Redesigning a minibinder for arabinose-5-phosphate isomerase

The target was arabinose-5-phosphate isomerase from Alphaproteobacteria, possibly a single domain of it.

Target sequence: MLIQKFLPTARRHLQSIDVSAALLQAARRLGEGCDMLLVCDAAGRLAGVLTKTDVVRQTGRCAGASCTAPIVQAMTRDVTIVTPDGWLQDVWDVMKTRGFKNIPVVDANRHPLGVLNARDVLQTLLQEVQEEENLLHDYVMNIGYR

Starting binder: MRRRLSPESYDDIYRRFRRRFRREALELLLEWLRVFEELERLERLESKVIRVFLRAVDGEVDGDEYLEALAEWRRFRR

Co-folded model of the target and the binder:
């Protein structure tokens, strides 16, 4: 399956935040169920990502609950990304090999299109296996009609 | 020596492919368990730390609860 066909699912995880935001803003977003925030510059281009791990790590470096760090101090800059013309099976291989639960999808100009979540990727690949089985079963049963 | 196409022949072909597809699904689930189960456990701990941090910022819990949650996360990370 091309990533482009998976974009409707990936868009549901698209959550962005501006590079100028404070850590507390990011923590509130991640606490509300967001798994990855895409940190974007003023032009809307992906500058980095911010996860629960990044936030927790930064709060451990601050003076506890009074942490006023900007997200650029906490964010991950070296981001593995994919584009819509890639293959979902290759994404699964990267996720399992690198231990990534989330991978951003960007366009040619590095504008975010969505986030590939490992649970959704697994679910889709399992569904593809089931659909191939169903289609093969129907084909085999229909070949015998004459 | 080719078999003639018959309902029994079609069922044999289907059962052979069905076993392959089940093996593919099992492999995906085993890969999930091998790699992602620990990541899911880590995410639950991190969600707890963030929740306690936010409540501490709002004055709903004291800082000791936050520090305890952070210590649990650090032990998990080693």
């Amino acid at each position: 399956m091309l990533i482009q066909k998976f974009l409707p699912t990936a868009r549901r995880h698209l959550q962005s935040i501006d590079v100028s935001a404070a850590l507390l803003q990011a923590a509130r977003r991640l606490g509300e169920g967001c798994d990855m925030l895409l940190v974007c510059d003023a032009a809307g281009r992906l500058a980095g990502v911010l996860t629960k791990t990044d936030v927790v790590r930064q709060t451990g470096r601050c003076a506890g609950a009074s942490c006023t760090a900007p997200i650029v101090q906490a964010m991950t800059r070296d981001v593995t990304i994919v584009t819509p013309d890639g293959w979902l099976q290759d994404v699964w291989d990267v996720m399992k090999t690198r231990g990534f639960k989330n991978i951003p999808v960007v366009d040619a100009n590095r504008h975010p299109l969505g986030v590939l979540n490992a649970r959704d990727v697994l679910q889709t690949l399992l569904q593809e296996v089931q659909e191939e089985e169903n289609l093969l079963h129907d084909y085999v049963m229909n070949i015998g009609y004459r | 020596m080719r078999r003639r196409l018959s309902p029994e022949s079609y069922d044999d072909i289907y059962r052979r492919f069905r076993r392959r597809f089940r093996r593919e699904a099992l492999e995906l689930l085993l890969e999930w368990l091998r790699v992602f189960e620990e990541l899911e456990r880590l995410e639950r701990l991190e969600s707890k730390v963030i929740r306690v941090f936010l409540r501490a910022v709002d004055g709903e819990v004291d800082g000791d609860e936050y520090l305890e949650a952070l210590a649990e996360w650090r032990r998990f990370r080693r």

All structures and binding outcomes here were computed, and none was measured.

1. With L28V, L54I and D58Y, predicted binding deteriorated relative to the starting design, which remained the reference. The binder's Leu28 had rested against target Trp92, Leu125 and Leu126, and the shorter valine made no lasting contact. Ile54 kept leucine's partners, while Tyr58 traded a salt bridge with target Arg28 for a hydrogen bond. The binder also shifted, so several losses may have contributed.

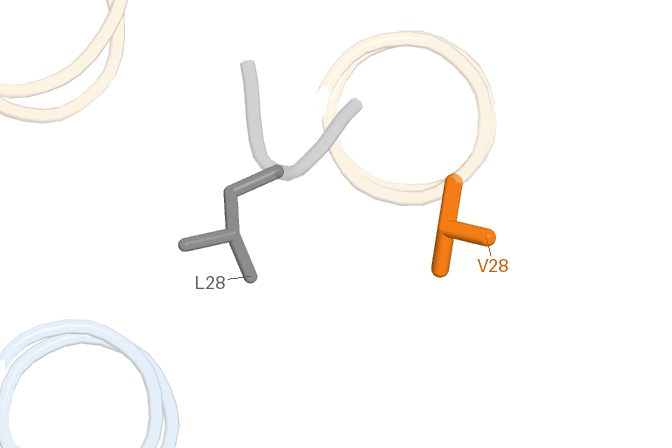
L28V, with the old binder laid onto the new pose and no target residue near enough to draw; close-ups show old side chains in gray, new ones in orange and target residues in blue. Only one of the repeated predictions is pictured each time, with dashes for its possible hydrogen bonds; a bond that most other predictions lack is treated as absent in the text.

2. The F36S, L70K mutant was predicted to lose much of its affinity, and was dropped. The binder's Phe36 had lain against target Trp92, Met95, Lys96, Lys101 and Ala118, whereas Leu70 only grazed the target. The mutant could not be placed reliably, but replacing a large ring with a small polar side chain seemed the likelier cause.

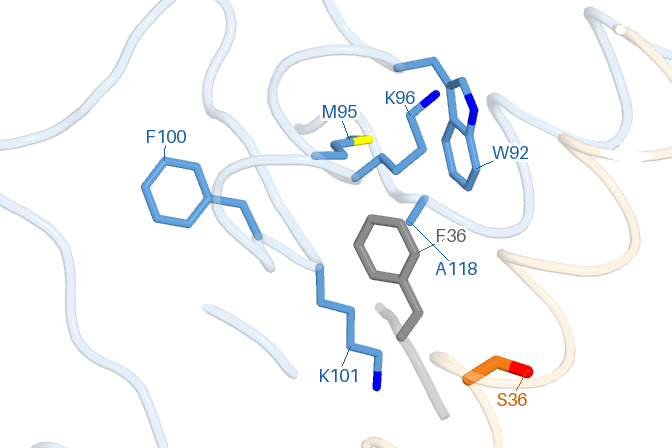
F36S with target Trp92, Met95, Lys96, Phe100, Lys101 and Ala118.

3. When A25Q, E31K and E40L were introduced, the computed verdict was severe impairment. Lys31 put a positive charge beside target Lys96, where glutamate had formed a salt bridge. Leu40 gave up the bridges to target Lys101 and Arg119, and Gln25 found no stable partner. Removing acids from this basic surface probably hurt, and the pose moved.

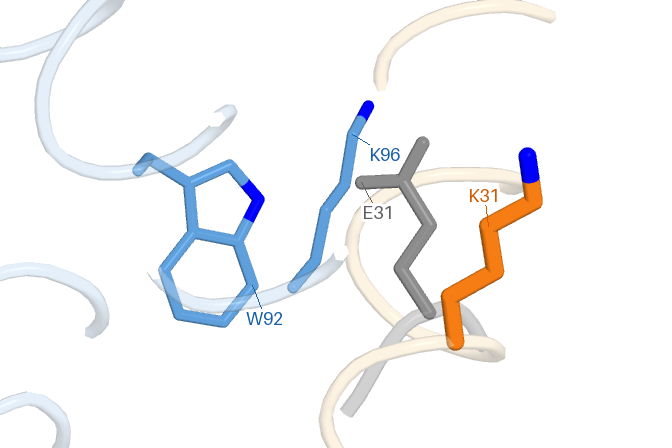
E31K with target Trp92 and Lys96.

4. I13V, E46H and L70N, applied together, yielded a looser predicted binder. His46 kept glutamate's hydrogen bond to target Thr53 but lost contact with Val56, and Val13 lost a marginal touch on target Val140. Asn70 gained a hydrogen bond to the target backbone while the binder's Tyr66 lost one. No single culprit stood out.

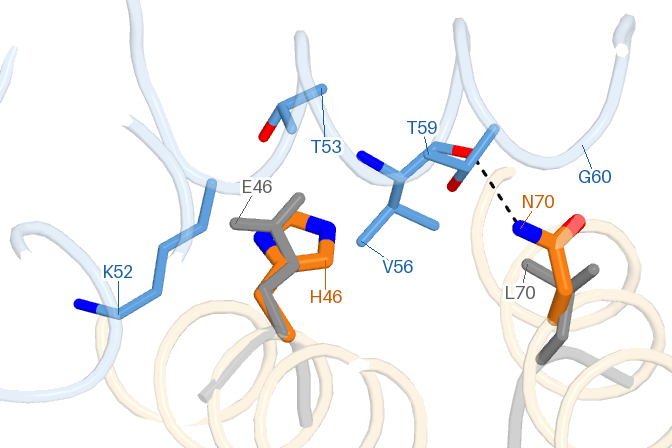
E46H and L70N with target Lys52, Thr53, Val56, Thr59 and Gly60.

5. Modelled binding after F17L and V49Q was worse than that of the reference. Leu17 still met target Leu136 and Gln49 still met target Val56, so direct contacts explained little. A polar amide may have suited that valine poorly, and the binder's Ser47 also lost its hydrogen bond to target Lys52.

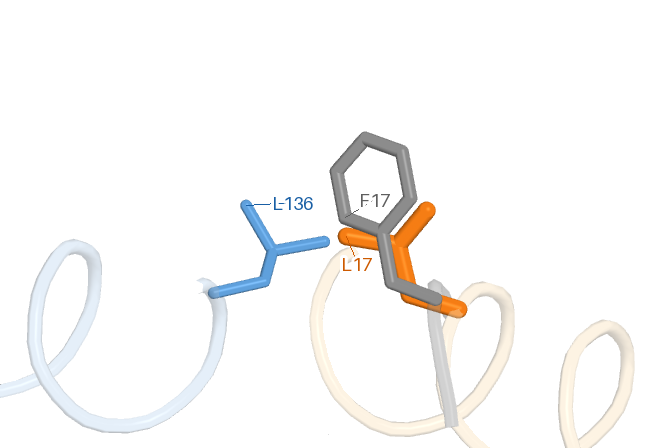
F17L with target Leu136.

6. With A25R, W32D and A56L, predicted association improved, and this mutant became the reference. The binder's Trp32 had covered target Trp92, Ala118, Arg119 and Leu122. The much smaller aspartate hydrogen-bonded to Trp92 and paired with Lys96, while binder Phe36 picked up Arg119 and Leu122. Arg25 reached beyond alanine to target Val129 and Glu132, and Leu56 had no consistent contact at this stage. Better charge matching was a plausible explanation, though the substitutions were never separated.

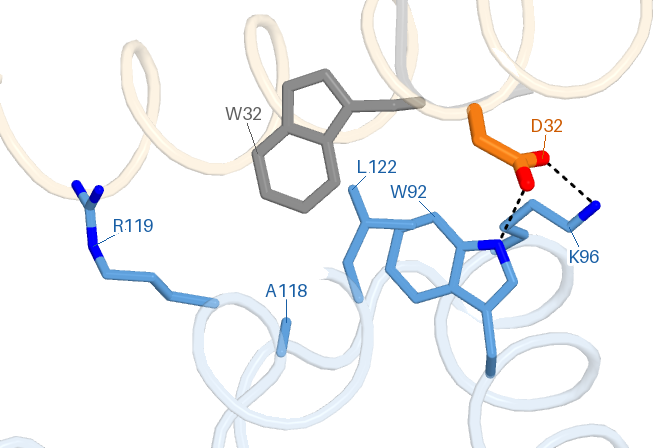
W32D with target Trp92, Lys96, Ala118, Arg119 and Leu122.

7. The E46Q, F53E, L70F mutant was expected to lose a great deal of affinity. Gln46 kept glutamate's partners without its charge, and Phe70 leaned more fully on target Val56 and Gly60. Glu53 hydrogen-bonded to target Thr59 but abandoned Ala27 and Cys67, which the ring had covered. A charge probably fitted that nonpolar patch badly, and the binder shifted.

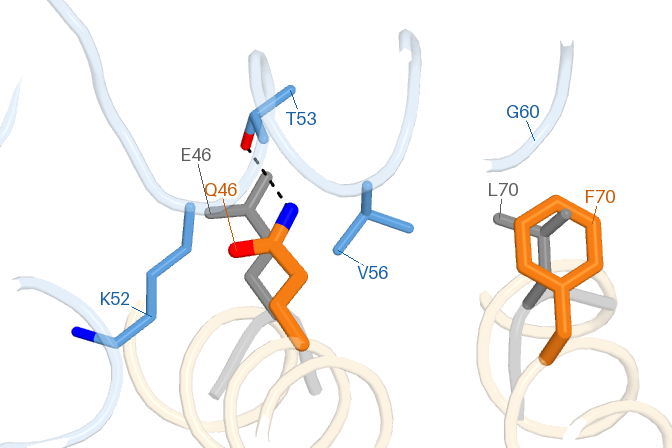
E46Q and L70F with target Lys52, Thr53, Val56 and Gly60.

8. When E43D and L54V were introduced, the computed verdict was improvement, and both were carried into the new reference. Asp43 kept the salt bridges to target Lys52 and Lys101, and still sat near target Asp35. Val54, like leucine, touched target Ala27 and Arg28. Shorter side chains may have allowed a snugger fit, but the only new contact joined binder Arg51 to target Gly31.

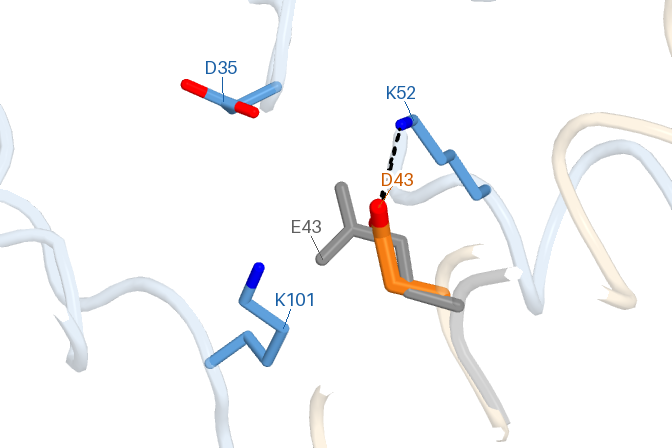
E43D with target Asp35, Lys52 and Lys101.

9. G63R and Y66F yielded a binder predicted to match the reference, so neither was kept. Without tyrosine's hydroxyl, Phe66 lost the hydrogen bonds to target Thr59 and Gly60 but stayed against Thr59. Arg63 added a bond to the backbone of target Ala63, where glycine had offered nothing. The changes may have cancelled, or both may have mattered little.

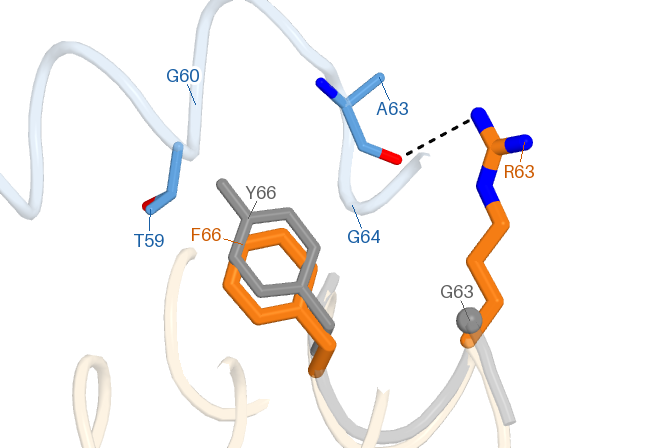
Y66F and G63R with target Thr59, Gly60, Ala63 and Gly64.

10. Predicted binding after F36R, E40K and E46K was far worse than that of the reference. Each substitution brought positive charge to an already basic surface. Arg36 faced target Arg119 and lost the ring's contacts with Ala118 and Leu122. Lys40 forfeited glutamate's salt bridges, and Lys46 approached target Lys101. Repulsion probably compounded the lost packing.

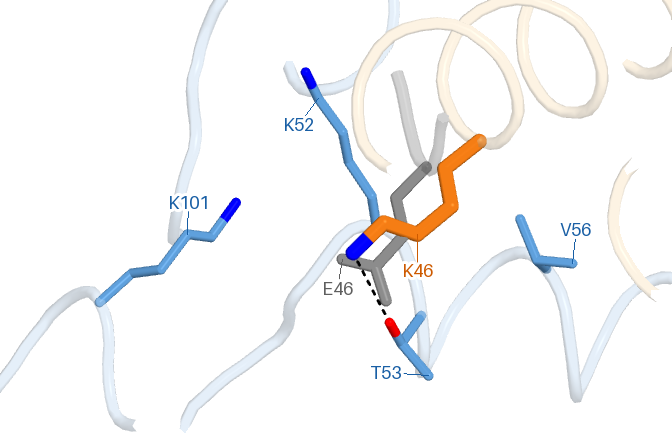
E46K with target Lys52, Thr53, Val56 and Lys101.

11. With R18K and L29V, modelled association seemed to hold, and the reference stayed. The binder's Arg18 had by then only brushed target Glu133, and lysine brushed His137 instead. Val29 preserved leucine's contact with target Leu126, suggesting that a smaller hydrophobic side chain sufficed.

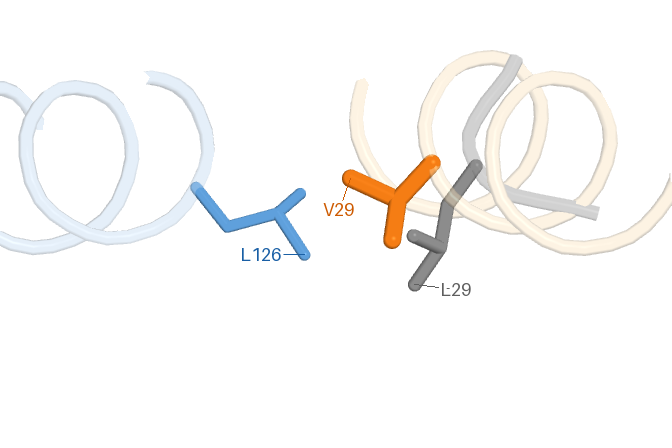
L29V with target Leu126.

12. The R22K, E40D mutant was predicted to keep the affinity of the reference, without displacing it. Lys22 lost arginine's salt bridge to target Glu133. Asp40 no longer reached target Lys101 but still paired with Arg119. Given the outcomes with leucine and lysine there, negative charge at position 40 appeared to matter more than length.

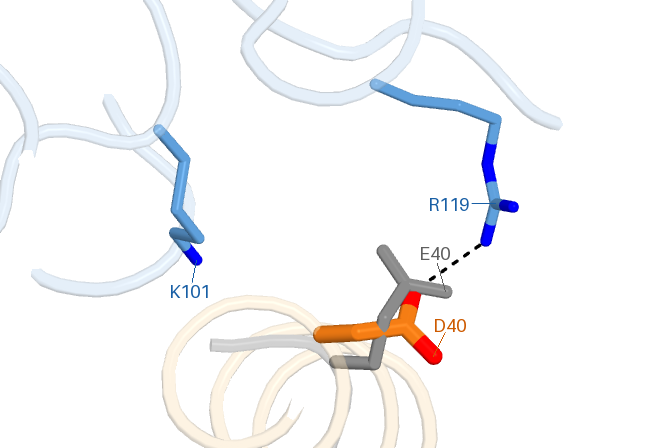
E40D with target Lys101 and Arg119.

13. When L28R, D58E and G63R were introduced, the computed verdict was no change, and none was retained. Binder position 28 had already left the interface in this reference, and arginine did not restore it. Glu58 preserved aspartate's salt bridge to the target's Arg28. The binder's Arg63 again bonded to target Ala63, with no evident benefit.

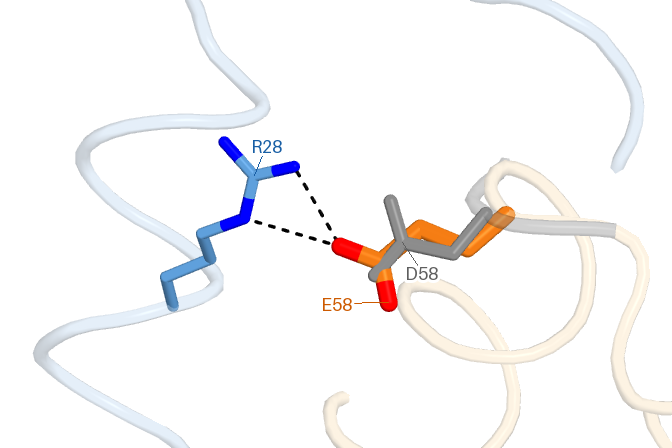
D58E with target Arg28.

14. Y10F, D32E and E46K yielded a much looser predicted binder. Glu32 retained the salt bridge to target Lys96 but lost aspartate's contacts with Trp92 and Leu122. Lys46 kept its neighbors, though it again placed a positive charge beside target Lys52. The pose changed, with binder residue 10 moving from target Gly144 to Ala118, Arg119 and Leu122, so blame was hard to assign.

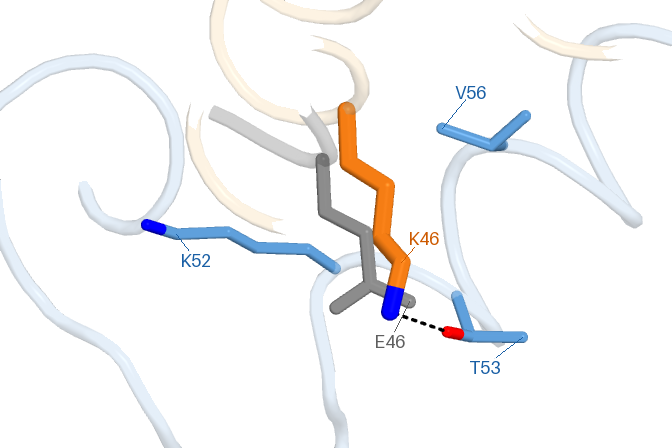
E46K with target Lys52, Thr53 and Val56.

15. Computed binding after M1Q and L39N was worse than that of the reference. Binder residue 1 stayed clear of the target in either form. Leu39 had nestled against target Gly99 and Lys101, whereas the polar asparagine only skimmed Lys101, and the binder shifted. Lost hydrophobic contact at position 39 was the likelier explanation.

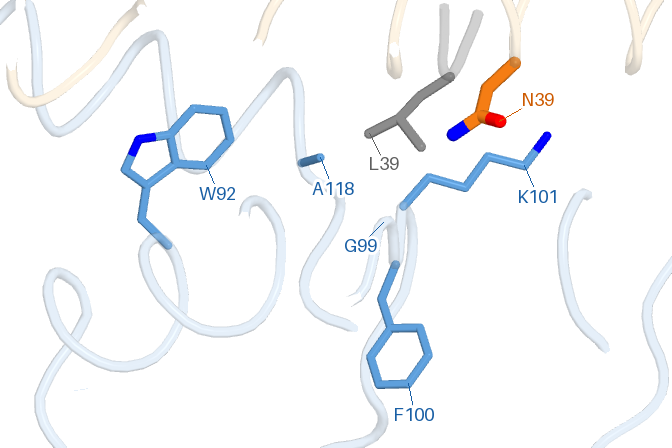
L39N with target Trp92, Gly99, Phe100, Lys101 and Ala118.

16. With L5M, F17L and L39F, predicted association seemed to hold, leaving the reference in place. Phe39 kept leucine's partners and spread onto target Trp92, Met95, Phe100 and Ala118, but binder Phe36 lost Ala118. Leu17 slipped off target Leu136, and position 5 remained outside the interface. The broader contact may simply have offset those losses.

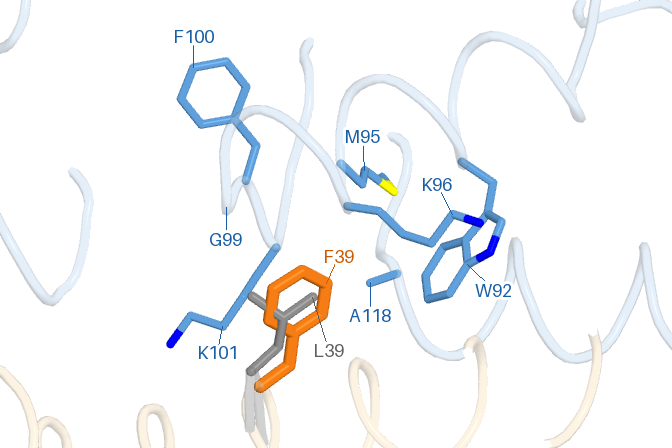
L39F with target Trp92, Met95, Lys96, Gly99, Phe100, Lys101 and Ala118.

The best design was mutant 8, carrying A25R, W32D, E43D, L54V and A56L. It was predicted to bind far better than the starting design, with a confidently modelled interface.

Final binder: MRRRLSPESYDDIYRRFRRRFRRERLELLLEDLRVFEELERLDRLESKVIRVFVRLVDGEVDGDEYLEALAEWRRFRR

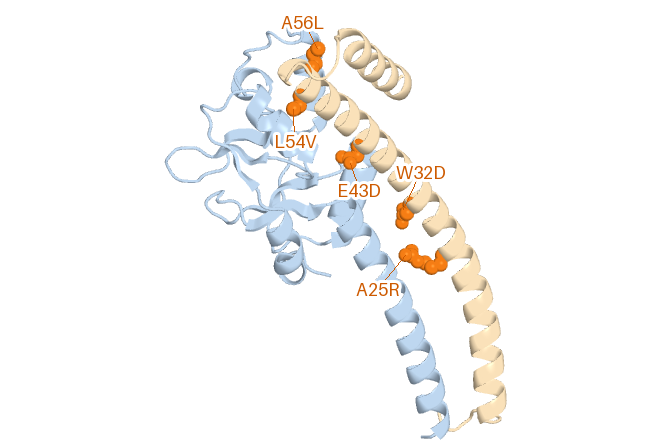
The final complex, with the target in pale blue, the binder in pale orange and side chains that differ from the start as orange spheres.

Since substitutions always came in groups, the lessons for individual positions are inferences. The predictions favored a long first helix presenting acids to the target's basic residues: Asp32 to Lys96, Asp43 to Lys52 and Lys101, and either acid at positions 40 and 58 to Arg119 and Arg28, respectively. Every mutant that replaced binder Glu46, beside target Lys52 and Thr53, fared worse.

Between the acids, the models favored hydrophobic side chains: binder Phe36 against target Ala118, Arg119 and Leu122, leucine or phenylalanine at 39 near target Gly99 and Lys101, and Phe53 over target Ala27 and Cys67. Valine served at 54 and was tolerated at 29. Toward the target's C-terminal end, binder Arg22 and Arg25 met Glu133 and Val129, though the Arg22 salt bridge seemed dispensable.

The predictions argued against positive charge at binder positions 31, 36, 40 and 46, and against polar replacements at 36, 39, 49 and 53. Every mutant that altered Leu70 also lost predicted affinity, although its slight contacts did not explain why.